Scientist: The target is a minor capsid protein from Bacillaceae: MDFLDRLKEFLQANVTLNTPIVFGILDSATSSIAIRQTPSSVLNRYSDQGKTFEFSFQVLVKDINHKKAYDTIQAIFEALDGLSNNAITSADGSFVFINCECYTLPNFVEKTTHNEYIYSSIFKAELEKGGL

The starting binder is a nanobody, numbered sequentially along its chain: QVQLQESGGGLVQAGGSLRLSCAASGTSYSILIWGWYRQAPGKEREFVATITNNGQTKYADSVKGRFTISRDNAKNTVYLQMNSLKPEDTAVYYCAVLSLSVGGNGELKEYWGQGTQVTVSS

A model of the two together, with the target as the first chain:
Amino acid sequence: MDFLDRLKEFLQANVTLNTPIVFGILDSATSSIAIRQTPSSVLNRYSDQGKTFEFSFQVLVKDINHKKAYDTIQAIFEALDGLSNNAITSADGSFVFINCECYTLPNFVEKTTHNEYIYSSIFKAELEKGGL
Amino acid sequence: QVQLQESGGGLVQAGGSLRLSCAASGTSYSILIWGWYRQAPGKEREFVATITNNGQTKYADSVKGRFTISRDNAKNTVYLQMNSLKPEDTAVYYCAVLSLSVGGNGELKEYWGQGTQVTVSS
């Protein structure tokens, strides 16, 4: 399933970001954005019985400029919360995007030992499993 | 590390009410999502309810309208108010959280309580 790849492409095309997005964890640069699938056992995933399922993911934004870190994650939140049917299109037919909602609002995580500011937000996407 | 302690379980007659509590303790952290789950004998653990740090709630269809999840951030505690209890609600109820790790660059950690027994007699 290529959802995170398509999500990255969507955000980079539609949102003013402080830096390109990486998958998994924040890198060592003074500006970094990471997206990753969240642990699912605490989140509600039982709807896997039907055609649709929930895909929960975390967005992390780091920047040495506090306002830029905050403005970037806020812009990502505004682009994703309430995003509707087929706004993100699978390249390989593995999923159909139904909607996305913010699960946790942008939240300050920490100021690193290198004086970088980190924000986190969690989103839930509703997807249909594709036929491929 | 986060430690979770559930309380408030017990024996209750059908139609009755119970309030479960789950208190979090440990090192500095931010809890983003609180959840309640249950496991009846011979069944897989199932989702009951979640509440997020922005107050968004979700419920399993089997409990919607009867159960209410809420939280008290000052006490670092989540509650599950269970009304109109049925024998089918008999289970061990678990509290779980998804939290940020301090110094973990936004790493998320999942913590579970030990569970509290709820028994609903007919």

Where do they meet?

Colleague: Mainly on the target's strands and a loop around its Val42. The binder's CDR1 and CDR2 lie against target Tyr103 and Thr104, while CDR3 reaches target Arg36, Gln58 and Glu110. These structures and all binding outcomes are computed, with nothing measured.

Scientist: Is binding preserved, improved or reduced following Leu32Met + Leu98Asn + Leu108Asn in the binder?

Colleague: Greatly reduced, by prediction. Binder Leu108 originally rests against target Thr38, Gln58 and Ile122, while the other two leucines only graze the surface. The candidate has no reliable pose, possibly because asparagine replaces nonpolar packing poorly.

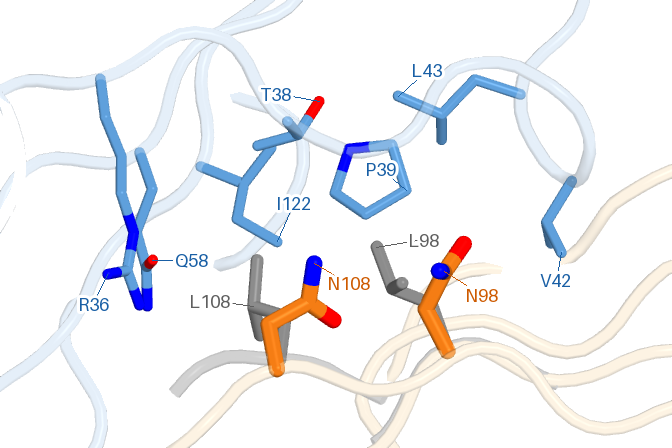
Leu108Asn and Leu98Asn overlaid on the baseline pose near target Thr38 and Ile122, with old side chains gray, new ones orange and target residues blue. These views use one predicted model apiece and draw its polar contacts as dashes; a bond that most other predictions lack is treated as absent in the text.

Scientist: Would Gln56Leu + Lys58Tyr + Leu100Thr + Asn105Met bind any differently from the baseline, our best design so far?

Colleague: Yes, far more weakly, the prediction says. In the baseline, binder Lys58 pairs with target Glu101 and binder Leu100 meets target Val109. Without a dependable new pose, the contacts cannot single out a cause.

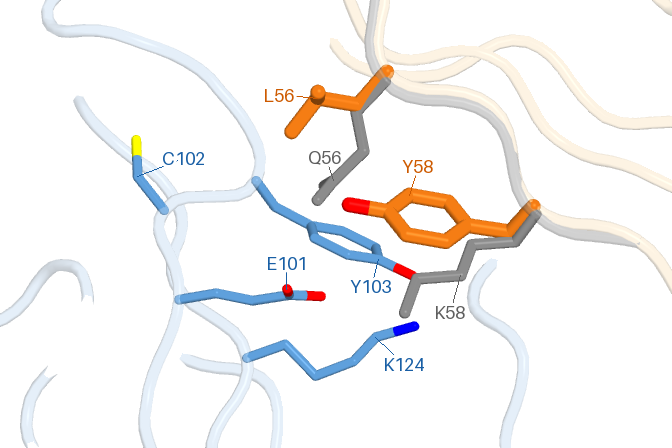
Lys58Tyr and Gln56Leu overlaid near target Glu101 and Tyr103.

Scientist: Compared with the baseline, does Asn53Ile + Asn54Asp + Gln56Lys + Val102Leu improve binding?

Colleague: No, predicted binding declines sharply. Binder Asn53 and Asn54 start against target Thr104 and Leu105, respectively. Their replacements cannot be placed confidently, leaving the loss unexplained.

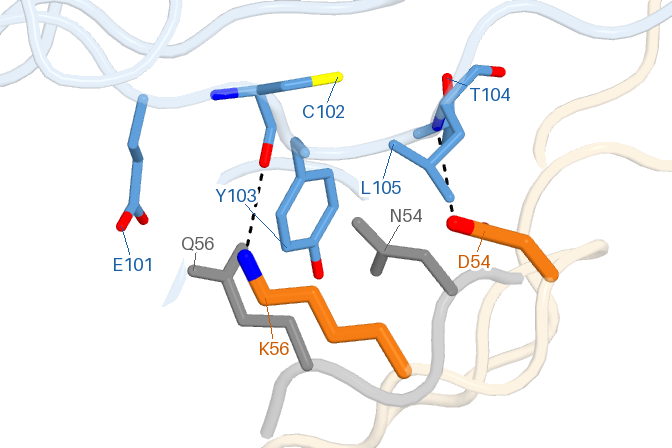
Asn54Asp and Gln56Lys near target Tyr103 and Leu105.

Scientist: With Leu98Gln + Ser101Arg, would the complex be more or less stable?

Colleague: Much less stable, as modelled, with no convincing pose. Binder Leu98 only brushes target Pro39, Val42 and Ile122, and binder Ser101 grazes target Glu110. Such light contacts explain little, though glutamine may suit those nonpolar neighbours poorly.

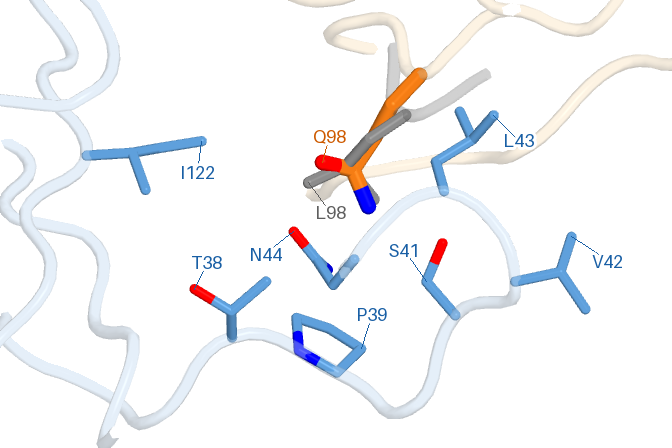
Leu98Gln near target Pro39, Val42 and Ile122.

Scientist: Is binding better after Ala96Phe + Gly103Tyr, or not?

Colleague: It is predicted to be much worse. Binder Gly103 hydrogen-bonds through its backbone to target Glu110, and binder Ala96 skims target Val42. The new arrangement is uncertain, but aromatic rings may crowd these small positions.

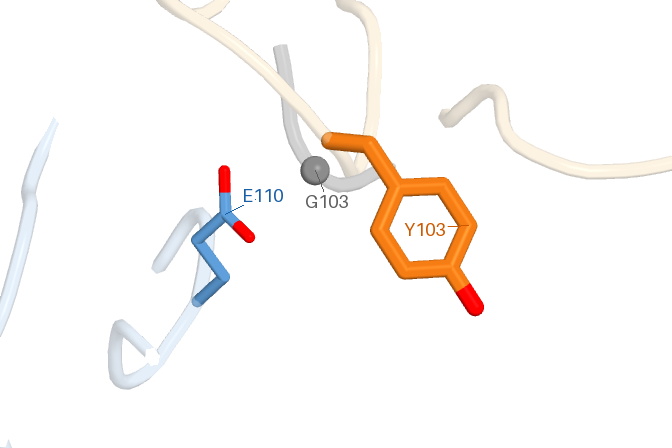
Gly103Tyr overlaid near target Glu110.

Scientist: Does Ser30Asp + Glu110Gln preserve, improve or reduce binding?

Colleague: It reduces predicted binding severely. Binder Ser30 hardly reaches target Asn107, but the binder's Glu110 hydrogen-bonds to target Ser41 and the backbone of target Val42. Neutral glutamine might hold that loop less well, though no trustworthy pose shows it.

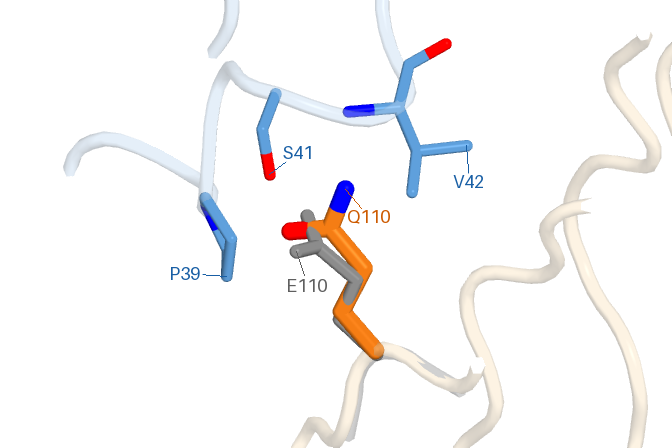
Binder Glu110Gln overlaid near target Ser41 and Val42.

Scientist: Would Thr50Leu + Thr52Leu + Gly103Met + Glu107Tyr change binding?

Colleague: Yes, it is expected to be far weaker. Binder Thr52 originally sits against target Tyr103, while binder Thr50 and Glu107 make only glancing contact. The new contacts are unresolved, but a second loss involving binder Gly103 suggests its flexibility matters.

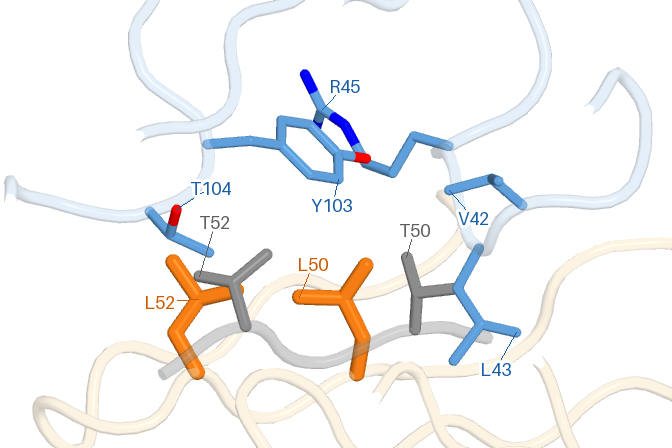
Thr50Leu and Thr52Leu near target Val42 and Tyr103.

Scientist: Does the Ile33Trp + Thr52Met + Glu107Gln version improve on the baseline?

Colleague: No, computed binding falls steeply, and no clear pose emerges. Binder Ile33 fits against target Leu43, Tyr103 and Thr104, with binder Thr52 sharing that tyrosine. Tryptophan and methionine may overfill the space.

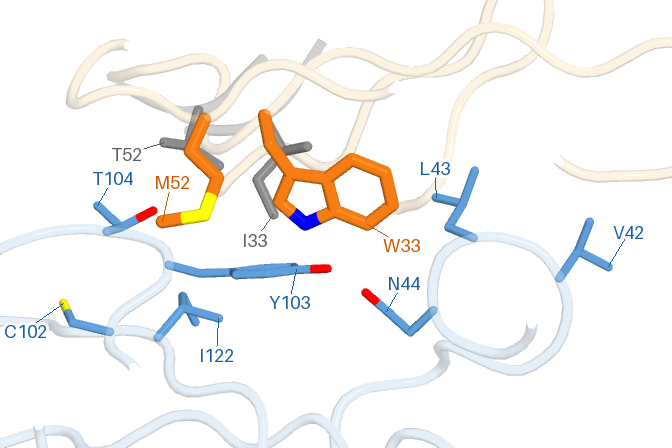
Ile33Trp and Thr52Met near target Leu43, Tyr103 and Thr104.

Scientist: Would Leu32Lys + Ile33Leu make the complex more or less stable?

Colleague: Far less stable in the prediction, with its geometry uncertain. Binder Leu32 lightly touches target Thr104, Asn107 and Ile122. A charge there could be costly, as could altered branching at binder position 33 beside target Tyr103.

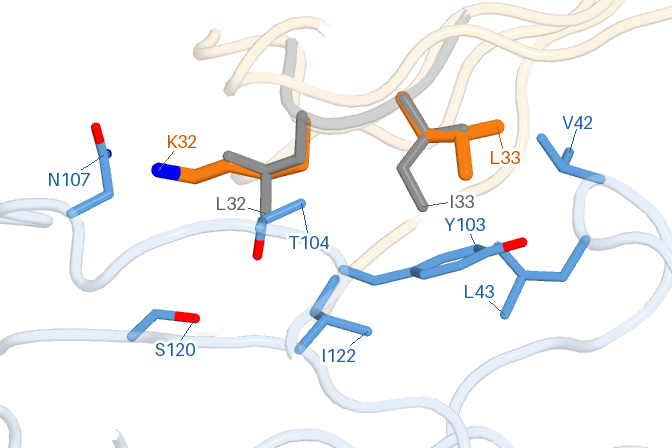
Ile33Leu and Leu32Lys overlaid near target Tyr103 and Ile122.

Scientist: Is binding better after Leu32Asn + Val97Leu + Leu108Phe?

Colleague: No, it is modelled as much worse, without a reliable pose. Binder Val97 only grazes target Val42. Phenylalanine keeps binder position 108 nonpolar, so shape may matter against target Thr38 and Ile122, though either accompanying edit could be responsible.

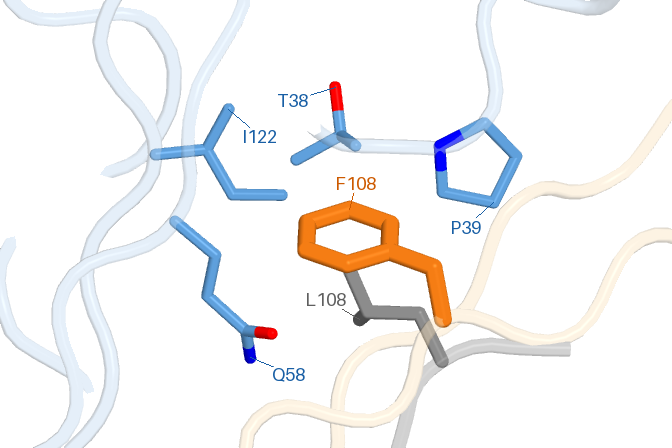
Leu108Phe overlaid near target Thr38, Gln58 and Ile122.

Scientist: Is binding preserved, improved or reduced following Lys58Thr + Leu100Met + Leu108Met + Glu110Ala?

Colleague: Heavily reduced, by prediction. All four original residues contact the target, and their replacements have no settled placement. Alanine cannot reproduce binder Glu110's side-chain hydrogen bonds to the target loop, which plausibly contributes.

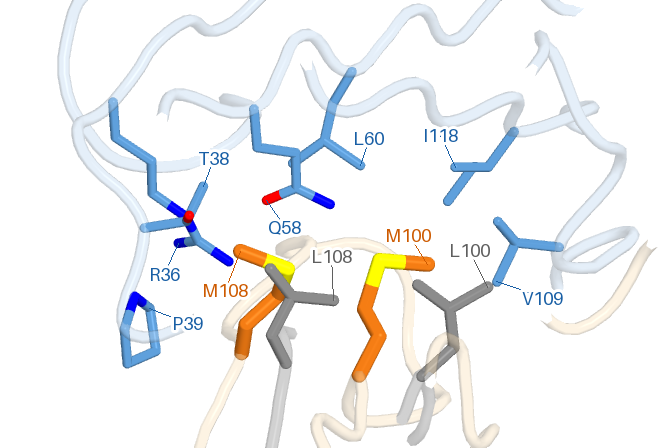
Leu108Met and Leu100Met near target Gln58 and Val109.

Scientist: Would Ser30Gln + Thr52Asn + Gly106Tyr bind differently from the baseline, still the starting design?

Colleague: Yes, more strongly in the prediction, so this becomes the baseline. Binder Tyr106 keeps glycine's backbone hydrogen bonds to target Arg36 and Gln58. It adds packing against target Leu26, Leu60, Val109, Glu110 and Ile118, plus a hydrogen bond to that glutamate. A ring with a polar tip seems well suited to this largely nonpolar patch.

Binder Gln30 reaches further than serine, hydrogen-bonding to target Asn107 and the backbone of target Phe108. Binder Asn52 trades packing on target Tyr103 for a bond to its backbone. Meanwhile, binder Asn105 loses its backbone bond to target Glu110. No single edit can take the credit.

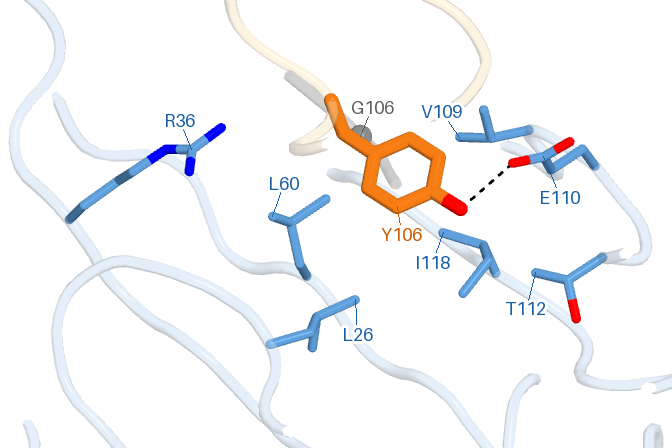
Gly106Tyr among target Leu26, Leu60, Val109, Glu110 and Ile118.

Scientist: Against that baseline, does Leu32Met + Ile33Val improve binding?

Colleague: Yes, predicted binding improves, and both edits carry forward. Binder Met32 keeps leucine's contact with target Ile122 and adds target Asn107. The smaller binder Val33 retains target Tyr103 but gives up target Thr104, while binder Asn53 gains a hydrogen bond to the backbone of target Leu105. Together, the edits may let the loops settle more comfortably.

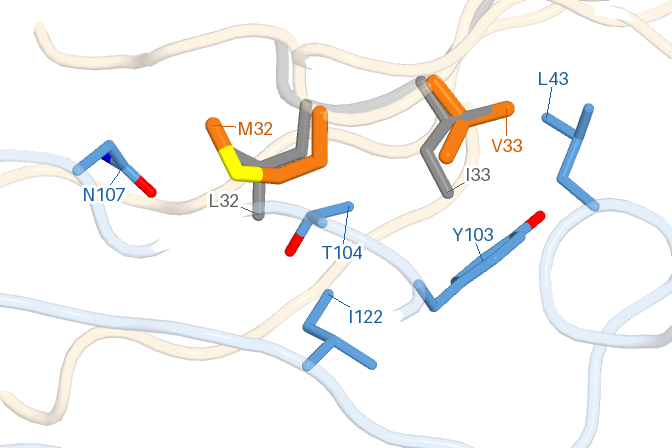
Ile33Val and Leu32Met near target Tyr103, Asn107 and Ile122.

Scientist: With Leu98Val + Gly103Asn + Tyr106His + Leu108Asn, is the complex more or less stable?

Colleague: Much less stable, as computed. In this baseline, binder Leu98 lies against target Leu43 and Asn44, while binder Tyr106 and Leu108 cover the strands. No firm pose results, but smaller or more polar replacements probably sacrifice packing.

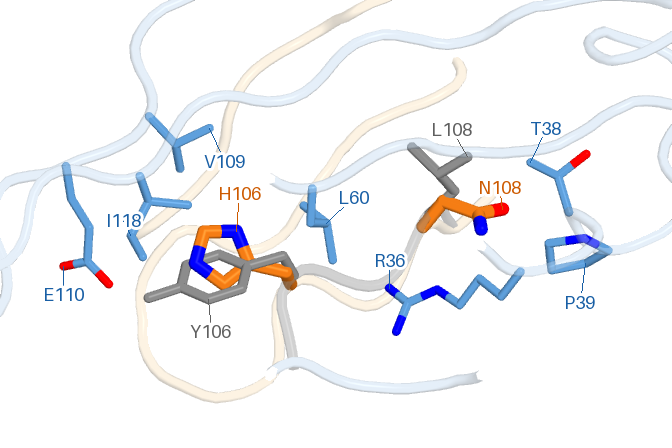
Tyr106His and Leu108Asn overlaid near target Thr38, Leu60 and Val109.

Scientist: Is binding better after Gln56Arg + Asn105Asp + Glu110Asp, or not?

Colleague: Far worse, the prediction says, with the new contacts uncertain. Binder Gln56 skims target Cys102, and binder Asn105 meets target Ile25 and Arg36. Binder Glu110 bonds to target Ser41 and the backbones of target Val42 and Leu43, which the shorter aspartate may struggle to reach.

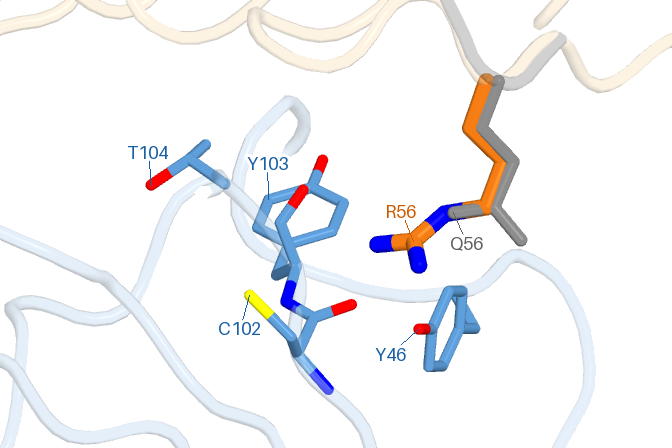
Gln56Arg overlaid near target Cys102 and Tyr103.

Scientist: Does Lys58Arg + Leu98Ser + Leu108Gly preserve, improve or reduce binding?

Colleague: It greatly reduces expected binding. In the baseline, binder Lys58 now rests on target Tyr46. The candidate cannot be placed reliably, but stripping both leucines likely removes packing against target Leu43 and Ile122.

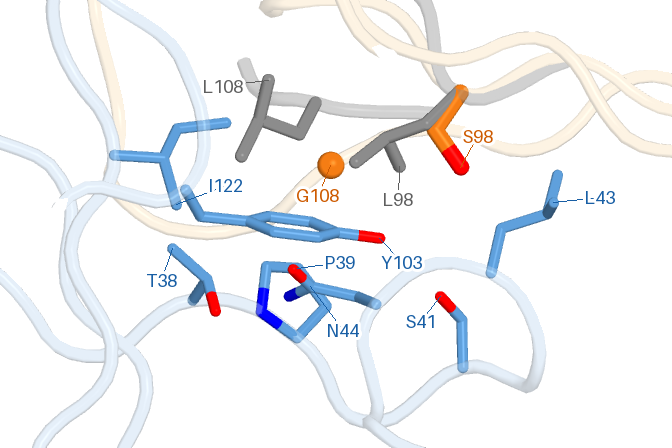
Leu98Ser and Leu108Gly overlaid near target Thr38, Leu43 and Ile122.

Scientist: Would Asn53Ile + Gln56Arg + Lys58Asp + Asn105Asp bind any differently?

Colleague: Yes, more strongly by prediction, making it the baseline. Binder Arg56 forms a salt bridge with target Glu101 and lies against target Tyr103, where glutamine hardly engaged. Binder Asp58 loses the contact with target Tyr46, and binder Asp105 keeps asparagine's contacts. Binder Ile53 stays on target Thor104, while the bond to target Leu105's backbone passes to binder Asn54. Binder Glu110 loses its earlier bonds to target Ser41 and Val42, though it still holds that loop.

Gln56Arg and Asn105Asp also appear in the losing candidate with Glu110Asp, which casts suspicion on that edit without isolating it.

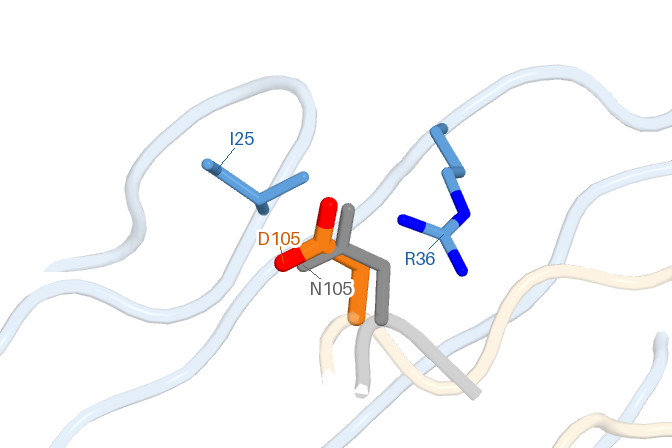
Asn105Asp beside target Ile25 and Arg36.

Scientist: Which design is best overall?

Colleague: This one, carrying Ser30Gln + Leu32Met + Ile33Val + Thr52Asn + Asn53Ile + Gln56Arg + Lys58Asp + Asn105Asp + Gly106Tyr. It has a confidently modelled interface and is predicted to bind far better than the start: QVQLQESGGGLVQAGGSLRLSCAASGTSYQIMVWGWYRQAPGKEREFVATININGRTDYADSVKGRFTISRDNAKNTVYLQMNSLKPEDTAVYYCAVLSLSVGGDYELKEYWGQGTQVTVSS

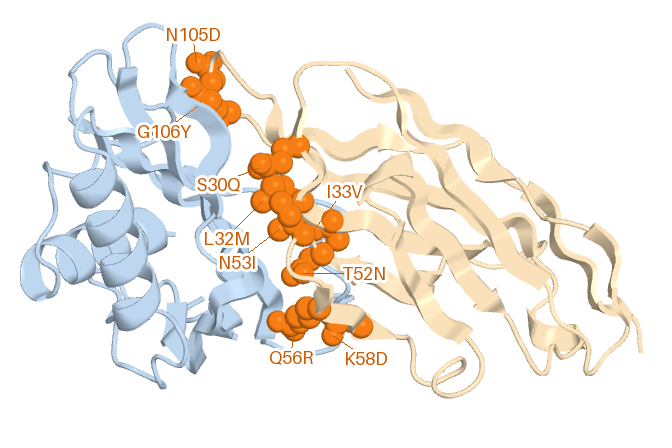
The final complex, with the target pale blue, the binder pale orange and side chains that differ from the start as orange spheres.

Scientist: What does this target want from a binder?

Colleague: The predictions favor nonpolar packing edged with hydrogen bonds. In the binder's CDR3, that means Tyr106 over the patch around target Leu60, leucines at 98, 100 and 108, glycine at 103, and glutamate at 110 against the target's Ser40 to Val42 stretch. In CDR1 and CDR2, they favor Gln30 and Asn52 bonding to the target backbone, Met32 and Val33 for packing, and Arg56 opposite target Glu101.

They disfavor replacing those CDR3 leucines, binder Gly103 or binder Glu110, and putting bulky nonpolar side chains at binder positions 33 and 52. These preferences are inferred from grouped edits, and several edits from losing candidates reappear in winning ones, so one poor combination is weak grounds for discarding an edit.